The target was an archaeal DUF296 domain-containing protein.

Target sequence: MMHKKEGNMVFAKFDKGEDLFESILKLLDIYGIRGGTVLSGIGMLRDFEIGYFNGKEYEKKFVERNHELVALHGSISEDEPRLHLHAGLAGPDHVIIGGHLFGGKVDPLLEITIVVSSFPMKRVYNDKTNLKELSF

Starting nanobody (VHH), numbered sequentially along the chain: QVQLQESGGGLVQAGGSLRLSCAASGSSSNFYYEDWDRQAPGKQRELVATILSSGSTLYADSVKGRFTISRDNAKNTVYLQMNSLKPEDTAVYYCNALLSGSDGSYKRYWGQGTQVTVSS

The two are predicted to dock like this:
């Protein structure tokens, strides 16, 4: 990967075969990030997993074939889960699928922008939603 | 429980070479990335090198072209080859690893460190 920080922005390019979640977590470590937003992500992912929350659990789908990453957004916290990402992914028929992103591998590249907050962000469980929610 | 053990530190003349080793025991199937950090007296700990699960590597600018991180999966060991050593490279070197747990959590493990001293 390549990466630079300018002000409160981190810019990175991930290379083929790199794990998306591992690569973001490495940037969080490098720059001491305790909270922020994945503002933008474009490129392609393969071997990715997306989910739909049905009120109790995620209904997951695994996709082996690389797709165009047309949208990547989410929040970053210092608590687990560190990453809450949603993606839109287009196949060769240009149909977009997407949802809550659980993982994926970069193929052939991915370009990402992260906005870094000056304050920590947390995850707090909410019994009403059965989800860990962003808190700050 | 994962344990990390560094070895290969010592005293070396400027311009010399050392190879550090970091052997992992316990579990290794969930490793995300492995790092070498260093800490000189009176300074903050700094990242020296990273090897990602893909085999991709990252280096601090101060060591680029002189240091090489590598992994032997058969031995479950990460190496730091340090060439063209300078007095400024004098520090305690720590290996550490980020692991992905089966529950989706992430945990960092640290070795105890190995001293590297570069004399002029």
């Amino acid at each position: 990967m390549m990466h630079k920080k300018e002000g409160n922005m981190v810019f990175a390019k991930f290379d083929k075969g790199e794990d998306l979640f591992e690569s973001i977590l490495k940037l969080l470590d490098i720059y001491g990030i305790r909270g922020g937003t994945v503002l933008s992500g474009i490129g392609m992912l393969r071997d990715f997993e997306i989910g739909y929350f049905n009120g109790k659990e995620y209904e997951k789908k695994f996709v082996e074939r690389n797709h165009e990453l047309v949208a990547l957004h989410g929040s970053i916290s210092e608590d687990e889960p560190r990453l809450h990402l949603h993606a839109g992914l287009a196949g060769p028929d240009h149909v977009i699928i997407g949802g809550h992103l659980f993982g994926g591998k970069v193929d052939p590249l991915l370009e990402i922008t992260i906005v870094v907050s000056s304050f920590p962000m947390k995850r707090v469980y909410n019994d009403k939603t059965n989800l860990k929610e962003l808190s700050f | 429980q994962v344990q990390l053990q560094e070895s290969g530190g010592g005293l070396v003349q400027a311009g010399g070479s050392l190879r550090l080793s970091c052997a992992a025991s316990g579990s290794s199937s969930n490793f995300y990335y492995e790092d070498w950090d260093r800490q000189a007296p009176g300074k903050q700990r700094e990242l020296v090198a990273t090897i990602l699960s893909s085999g991709s590597t990252l280096y601090a600018d101060s060591v680029k072209g002189r240091f090489t991180i590598s992994r032997d999966n058969a031995k479950n060991t990460v190496y730091l080859q340090m060439n063209s050593l300078k007095p400024e490279d004098t520090a305690v070197y720590y290996c550490n690893a980020l692991l992905s747990g089966s529950d989706g959590s992430y945990k960092r493990y640290w070795g105890q460190g190995t001293q590297v001293t570069v004399s002029s």

All the structures and binding effects described here came from a structure prediction model, not from bench experiments.

## Variant 1: L98Y and G104H

It seemed from the prediction that the L98Y/G104H variant bound the target much less strongly than the starting design. Both positions lay in CDR3, where Leu98 had only grazed the target's Leu25 and Gly104 had only grazed its Glu80. After the mutations, the model could not place the nanobody reliably. So little contact was at stake that the old interactions did not explain the drop. The larger side chains may have disturbed the loop, but neither could be singled out, and the starting sequence remained the working design.

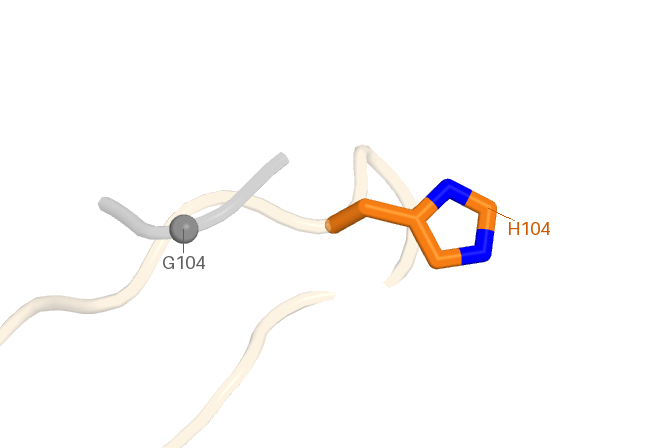
G104H laid onto the earlier design's pose, with the old side chain gray and the new one orange; target residues, blue in these close-ups, are too distant to be drawn here. Each close-up shows one of several predicted models, with close polar atoms joined by dashes; the discussion ignores those that don't recur across predictions.

## Variant 2: Y32H and T50E

By the model's reckoning, the Y32H/T50E variant was a far weaker binder than the working design. Tyr32 in CDR1 had rested against the target's helical Glu22 and Leu25, while Thr50 in CDR2 had touched and hydrogen-bonded to the target's Lys26. No dependable binding geometry emerged for the variant.

Glutamate next to a lysine sounds attractive, but it is longer than threonine and would have added negative charge where the binder's Asp35 already paired with Lys26. Histidine also offers a smaller, more polar ring than tyrosine. Either could have been responsible, and both were dropped.

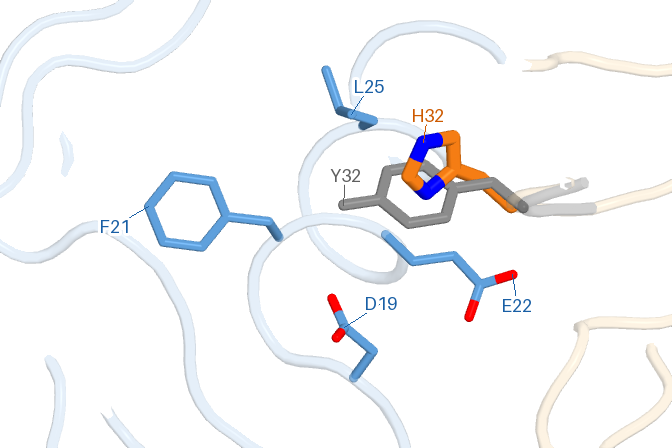
Y32H laid onto the earlier design's pose, with target residues Asp19, Phe21, Glu22 and Leu25.

## Variant 3: L58A

Comparing L58A with the working design gave a computed outcome that was strongly negative for binding. Leu58 in CDR2 had lain against Met1, the target's first residue, and with alanine there the model no longer settled on a complex. Leucine and methionine make a natural hydrophobic pair, and a lone methyl group probably could not bridge the gap. Leu58 was kept.

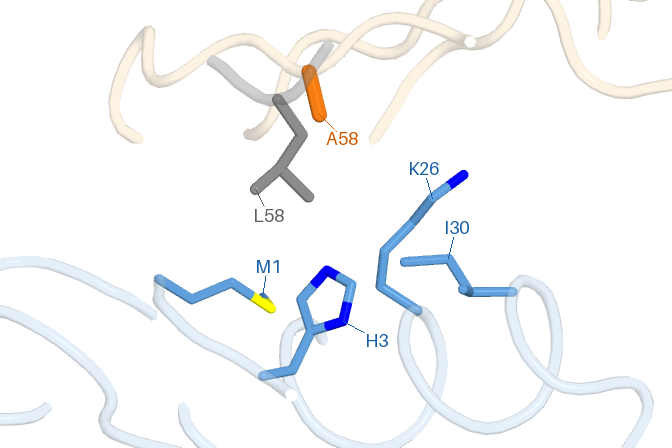
L58A with target residues Met1, His3, Lys26 and Ile30.

## Variant 4: Y32P and Y106G

Following Y32P and Y106G, the nanobody was predicted to bind much more weakly. Tyr32 and the CDR3 residue Tyr106 had both leaned on the target's Leu25, with Tyr32 also covering Glu22. The variant's placement was uncertain.

The mutations removed both rings from that leucine, and they may have reshaped the loops too, since proline restricts a backbone and glycine loosens it. These effects could not be separated. Both tyrosines stayed.

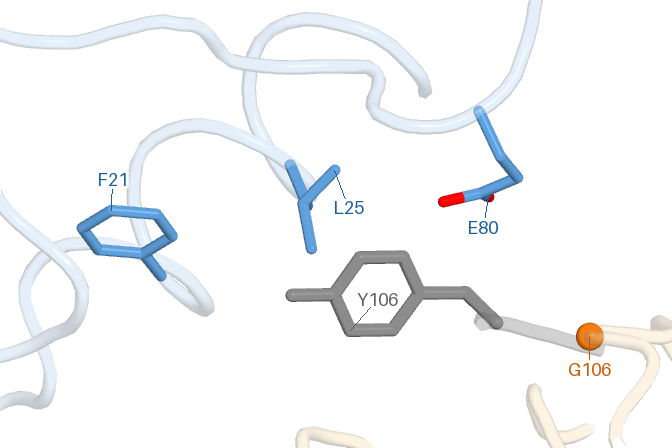
Y106G laid onto the earlier design's pose, with target residues Phe21, Leu25 and Glu80.

## Variant 5: L52V and S56R

Taken as a pair, L52V and S56R appeared to disfavor binding heavily in the model. In CDR2, Leu52 had nestled against the target's Glu22 and Lys26, and Ser56 had touched and hydrogen-bonded to Glu18 in a target loop. The variant yielded no trustworthy complex.

Valine may have been too short to reach the helix. Arginine could in principle have paired with Glu18, but may have been too long for a spot that suited serine. Neither mutation was carried forward.

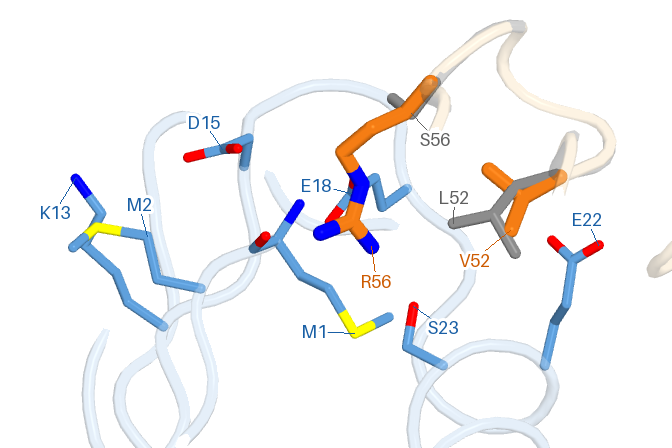
L52V and S56R laid onto the earlier design's pose, with target residues including Met1, Glu18 and Glu22.

## Variant 6: Y33W and S105T

The Y33W/S105T variant seemed, in the prediction, to bind more strongly than the working design. Tyr33 in CDR1 had lain against the target's Lys26 and hydrogen-bonded to Asp29, with its backbone bonded to Glu22. Trp33 kept the backbone bond and gave up the one to Asp29, but spread across Glu22, Leu25, Lys26 and Asp29. In CDR3, Thr105 only brushed the target's Glu80, as Ser105 had.

Charged side chains have nonpolar stems, which together with Leu25 could offer an indole a broad resting surface. That made Trp33 the more plausible source of the gain, although it was not tested alone. Both mutations entered the working design.

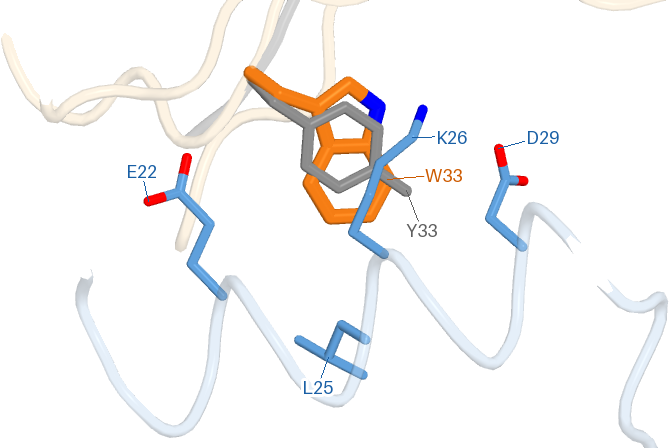
Y33W with target residues Glu22, Leu25, Lys26 and Asp29.

## Variant 7: D35Y and D103W

As the model judged it, the D35Y/D103W variant was a much weaker binder than the working design. The binder's Asp35, at the end of CDR1, had formed a salt bridge with the target's Lys26 while sitting near the like-charged Asp29. Asp103 in CDR3 had made no consistent contact. The model could not dock the variant with any certainty.

Tyrosine would have relieved the repulsion, but at the price of the salt bridge and with much more bulk. That was a plausible cause, though tryptophan might also have altered CDR3. Both aspartates were retained.

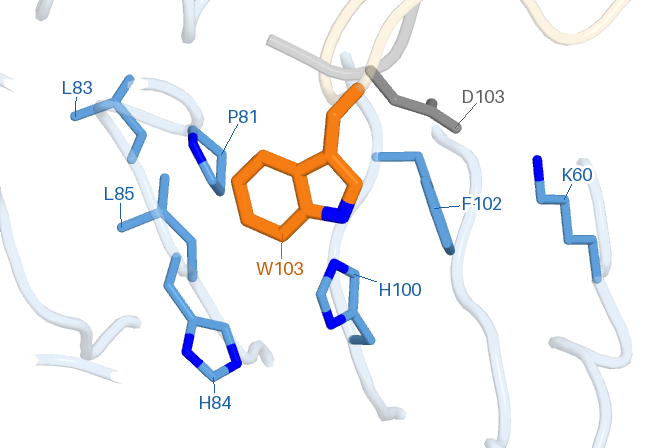
D103W with target residues including Pro81, His84, His100 and Phe102.

## Variant 8: Y32F

Set against the working design, Y32F gave a computed outcome that was essentially flat for binding. Phe32 sat against the target's Glu22 and Leu25 just as Tyr32 had. This suggested that the ring did the useful work and the hydroxyl added little. With nothing gained, the working design kept Tyr32.

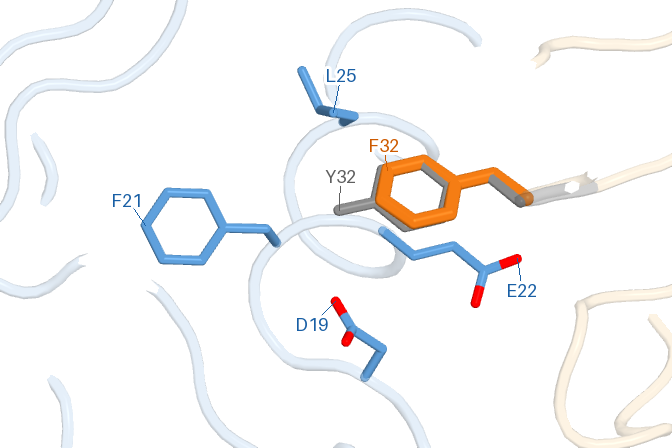
Y32F with target residues Asp19, Phe21, Glu22 and Leu25.

## Variant 9: Y32W

Following Y32W, the nanobody was expected to bind more weakly. Trp32 preserved the tyrosine's contacts with the target's Glu22 and Leu25 and also reached Phe21, so lost contacts did not account for the result. Perhaps the site suited a six-membered ring and accommodated the wider indole only with some strain. Touching more of the target was no guarantee of a better prediction, and Tyr32 stayed.

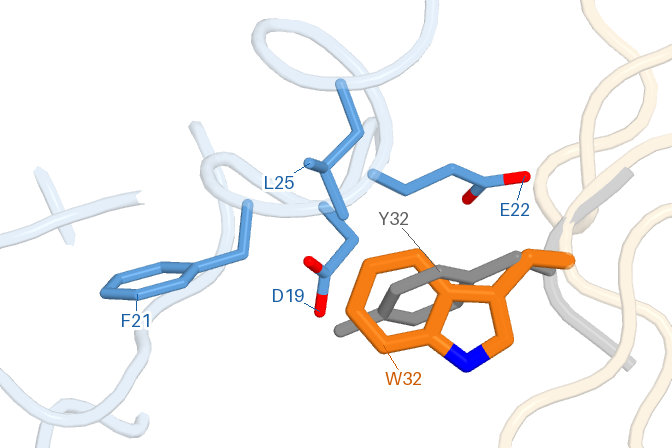
Y32W with target residues Asp19, Phe21, Glu22 and Leu25.

## Variant 10: S53N and G104R

Taken together, S53N and G104R appeared strongly unfavorable for predicted binding. Ser53 in CDR2 had hydrogen-bonded to the target's Glu22 through both backbone and side chain, whereas Asn53 kept only the backbone bond. Arg104 skimmed the target's Glu80 as glycine had, without forming a salt bridge. Elsewhere, the binder's Leu58 picked up a contact with the target's Lys26.

Losing the short hydroxyl's bond to Glu22 was the visible cost. However, both variants that replaced Gly104 had fared badly, so CDR3 may also have needed glycine's flexibility. Neither mutation was adopted.

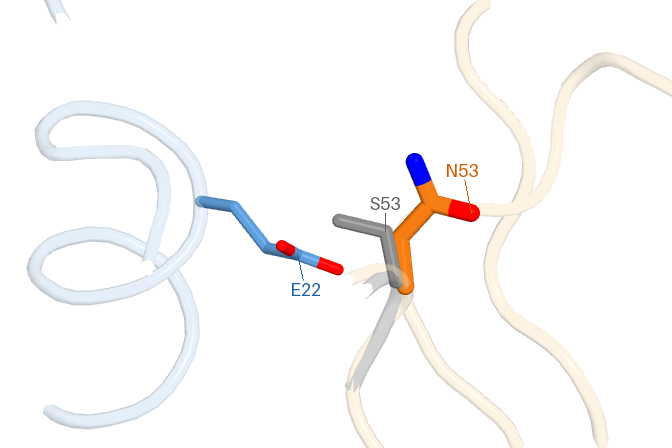
S53N with target residue Glu22.

## Variant 11: Y106L

It seemed from the model that Y106L bound far less strongly than the working design. In that design, Tyr106 lay against the target's Leu25 and made a backbone hydrogen bond to Glu80. With leucine, the complex became too uncertain to interpret.

Hydrophobicity alone was evidently not enough. The reach and flat face of the ring may have held CDR3 against the target, which would also fit the earlier variant containing Y106G. Tyr106 was kept.

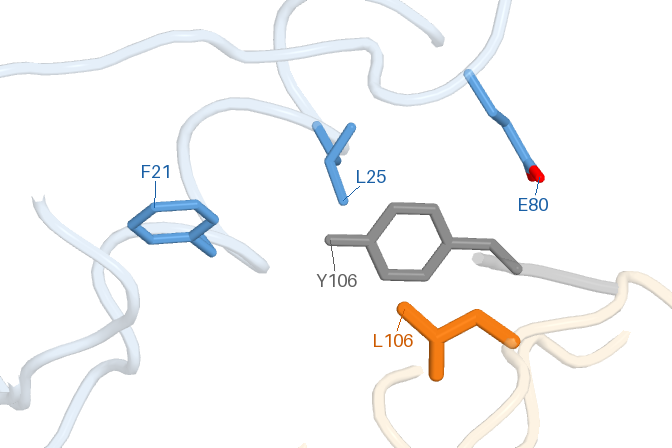
Y106L laid onto the earlier design's pose, with target residues Phe21, Leu25 and Glu80.

## Variant 12: S56T

By the model's estimate, the S56T variant was a stronger binder than the working design. Thr56 preserved serine's hydrogen bond to the target's Glu18, although it no longer nestled against that residue. No new contact explained the gain. Threonine's branching may have steadied the hydroxyl or the CDR2 loop while keeping the side chain short, unlike the arginine tried earlier. S56T joined Y33W and S105T in the working design.

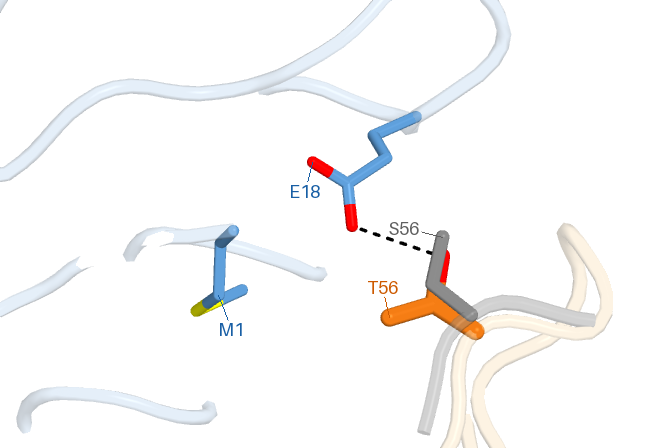
S56T with target residues Met1 and Glu18.

## Variant 13: Y32A

Computing Y32A against the working design gave a sharply negative outcome for binding. Alanine removed the ring that had covered the target's Glu22 and Leu25, and the model lost any clear placement of the nanobody. Alongside the neutral phenylalanine and the weaker tryptophan, this pointed to a site that needed a ring of about tyrosine's size. The mutation was discarded.

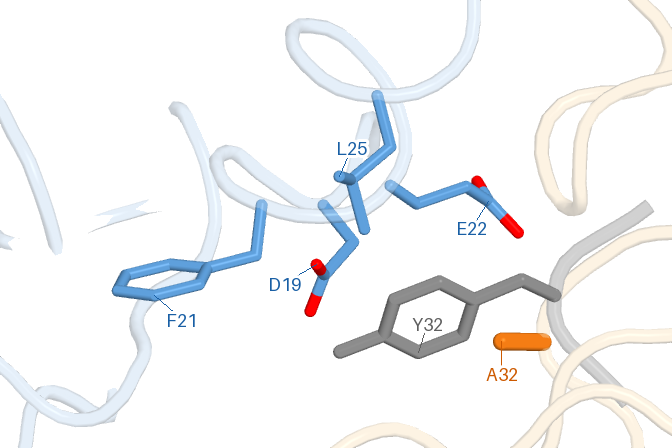
Y32A with target residues Asp19, Phe21, Glu22 and Leu25.

## Variant 14: Y32R and S53K

With Y32R and S53K in place, the nanobody was predicted to bind much more weakly. Both original residues had engaged the target's Glu22, Tyr32 through its ring and Ser53 through hydrogen bonds, and Tyr32 had also touched Leu25. No reliable arrangement was found for the variant.

Positive charges might look like a good match for glutamate, but these long, flexible side chains probably reproduced neither the ring's fit nor the serine's short bond. Their separate effects were unknown, and the working design was unchanged.

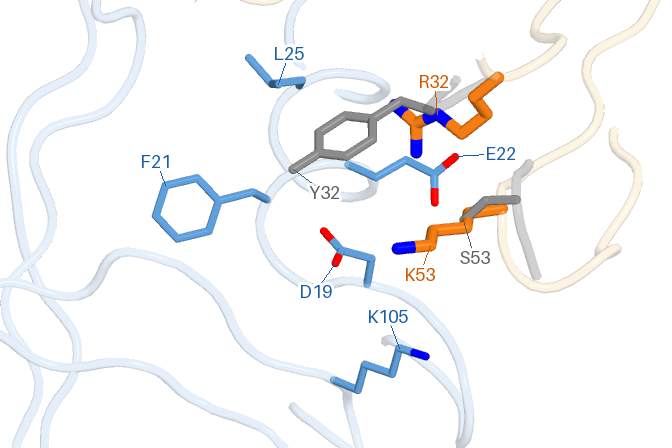
Y32R and S53K laid onto the earlier design's pose, with target residues including Phe21, Glu22 and Leu25.

## Variant 15: L52Y

Taken on its own, L52Y appeared to disfavor modelled binding severely. Leu52 had fitted against the target's Glu22 and Lys26, about a helical turn apart, and the tyrosine variant could not be positioned convincingly. A long, rigid ring may have crowded that space. The earlier variant carrying the smaller valine had also fared badly, which was consistent with a narrow size preference, although it included another mutation. Leu52 remained.

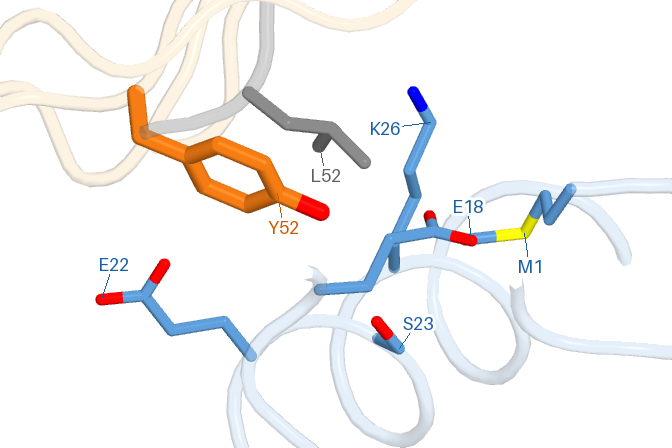
L52Y with target residues Met1, Glu18, Glu22, Ser23 and Lys26.

## Variant 16: S54D

The S54D variant seemed, by prediction, to bind much less strongly than the working design. Ser54 in CDR2 had sat against the target's Glu18, and with aspartate the model found no convincing complex. Placing one carboxylate beside another likely caused repulsion, especially on a surface that also carried Asp19 and Glu22. Ser54 was retained.

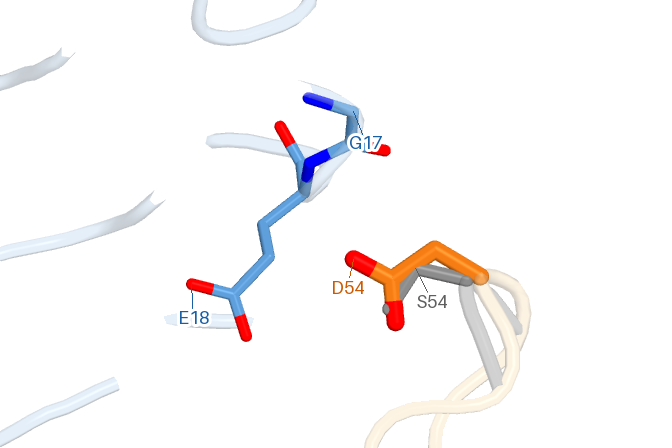
S54D laid onto the earlier design's pose, with target residues Gly17 and Glu18.

## The resulting design and what the target wanted

The best design overall was variant 12, which carried Y33W, S105T and S56T. It was predicted to bind far better than the starting nanobody, and its interface was modelled with confidence.

Final sequence: QVQLQESGGGLVQAGGSLRLSCAASGSSSNFYWEDWDRQAPGKQRELVATILSSGTTLYADSVKGRFTISRDNAKNTVYLQMNSLKPEDTAVYYCNALLSGSDGTYKRYWGQGTQVTVSS

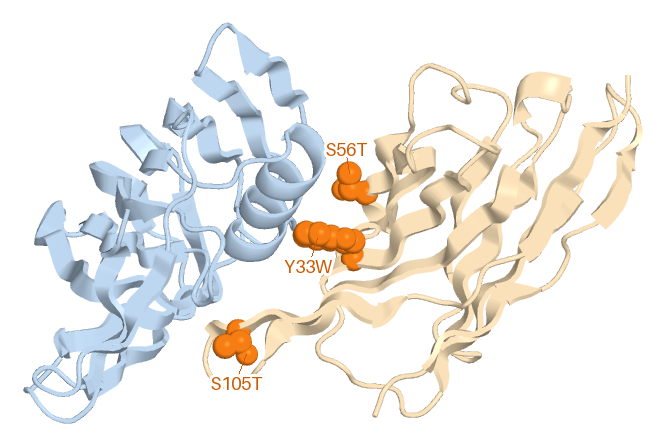
The whole final complex, with the target pale blue, the binder pale orange and the side chains that differ from the start as orange spheres.

The predictions favored aromatic cover over the target's helical Glu22, Leu25, Lys26 and Asp29. On the binder, that meant tyrosine or phenylalanine at 32, tyrosine at 106 and tryptophan at 33, the last seen only together with Thr105. In the final model, Thr105 and Tyr106 also rested against the target's Glu80. Leucine was favored at 52, against the target's Glu22 and Lys26, and at 58, against its Met1.

Around these, the favored design used short hydroxyl side chains: Thr50 bonded to the target's Lys26, Ser53 bonded to Glu22, Ser54 beside Glu18, and Thr56, preferred over serine, bonded to Glu18. The binder's Asp35 and Arg108 formed salt bridges with the target's Lys26 and Asp29 respectively, though Arg108 was never varied.

The predictions argued most directly against alanine or tryptophan at 32, tyrosine at 52, alanine at 58, leucine at 106 and an acid at 54. Less directly, because these came only in paired mutations, they discouraged replacing Gly104 or Asp35 and introducing long basic side chains merely because a target glutamate was nearby.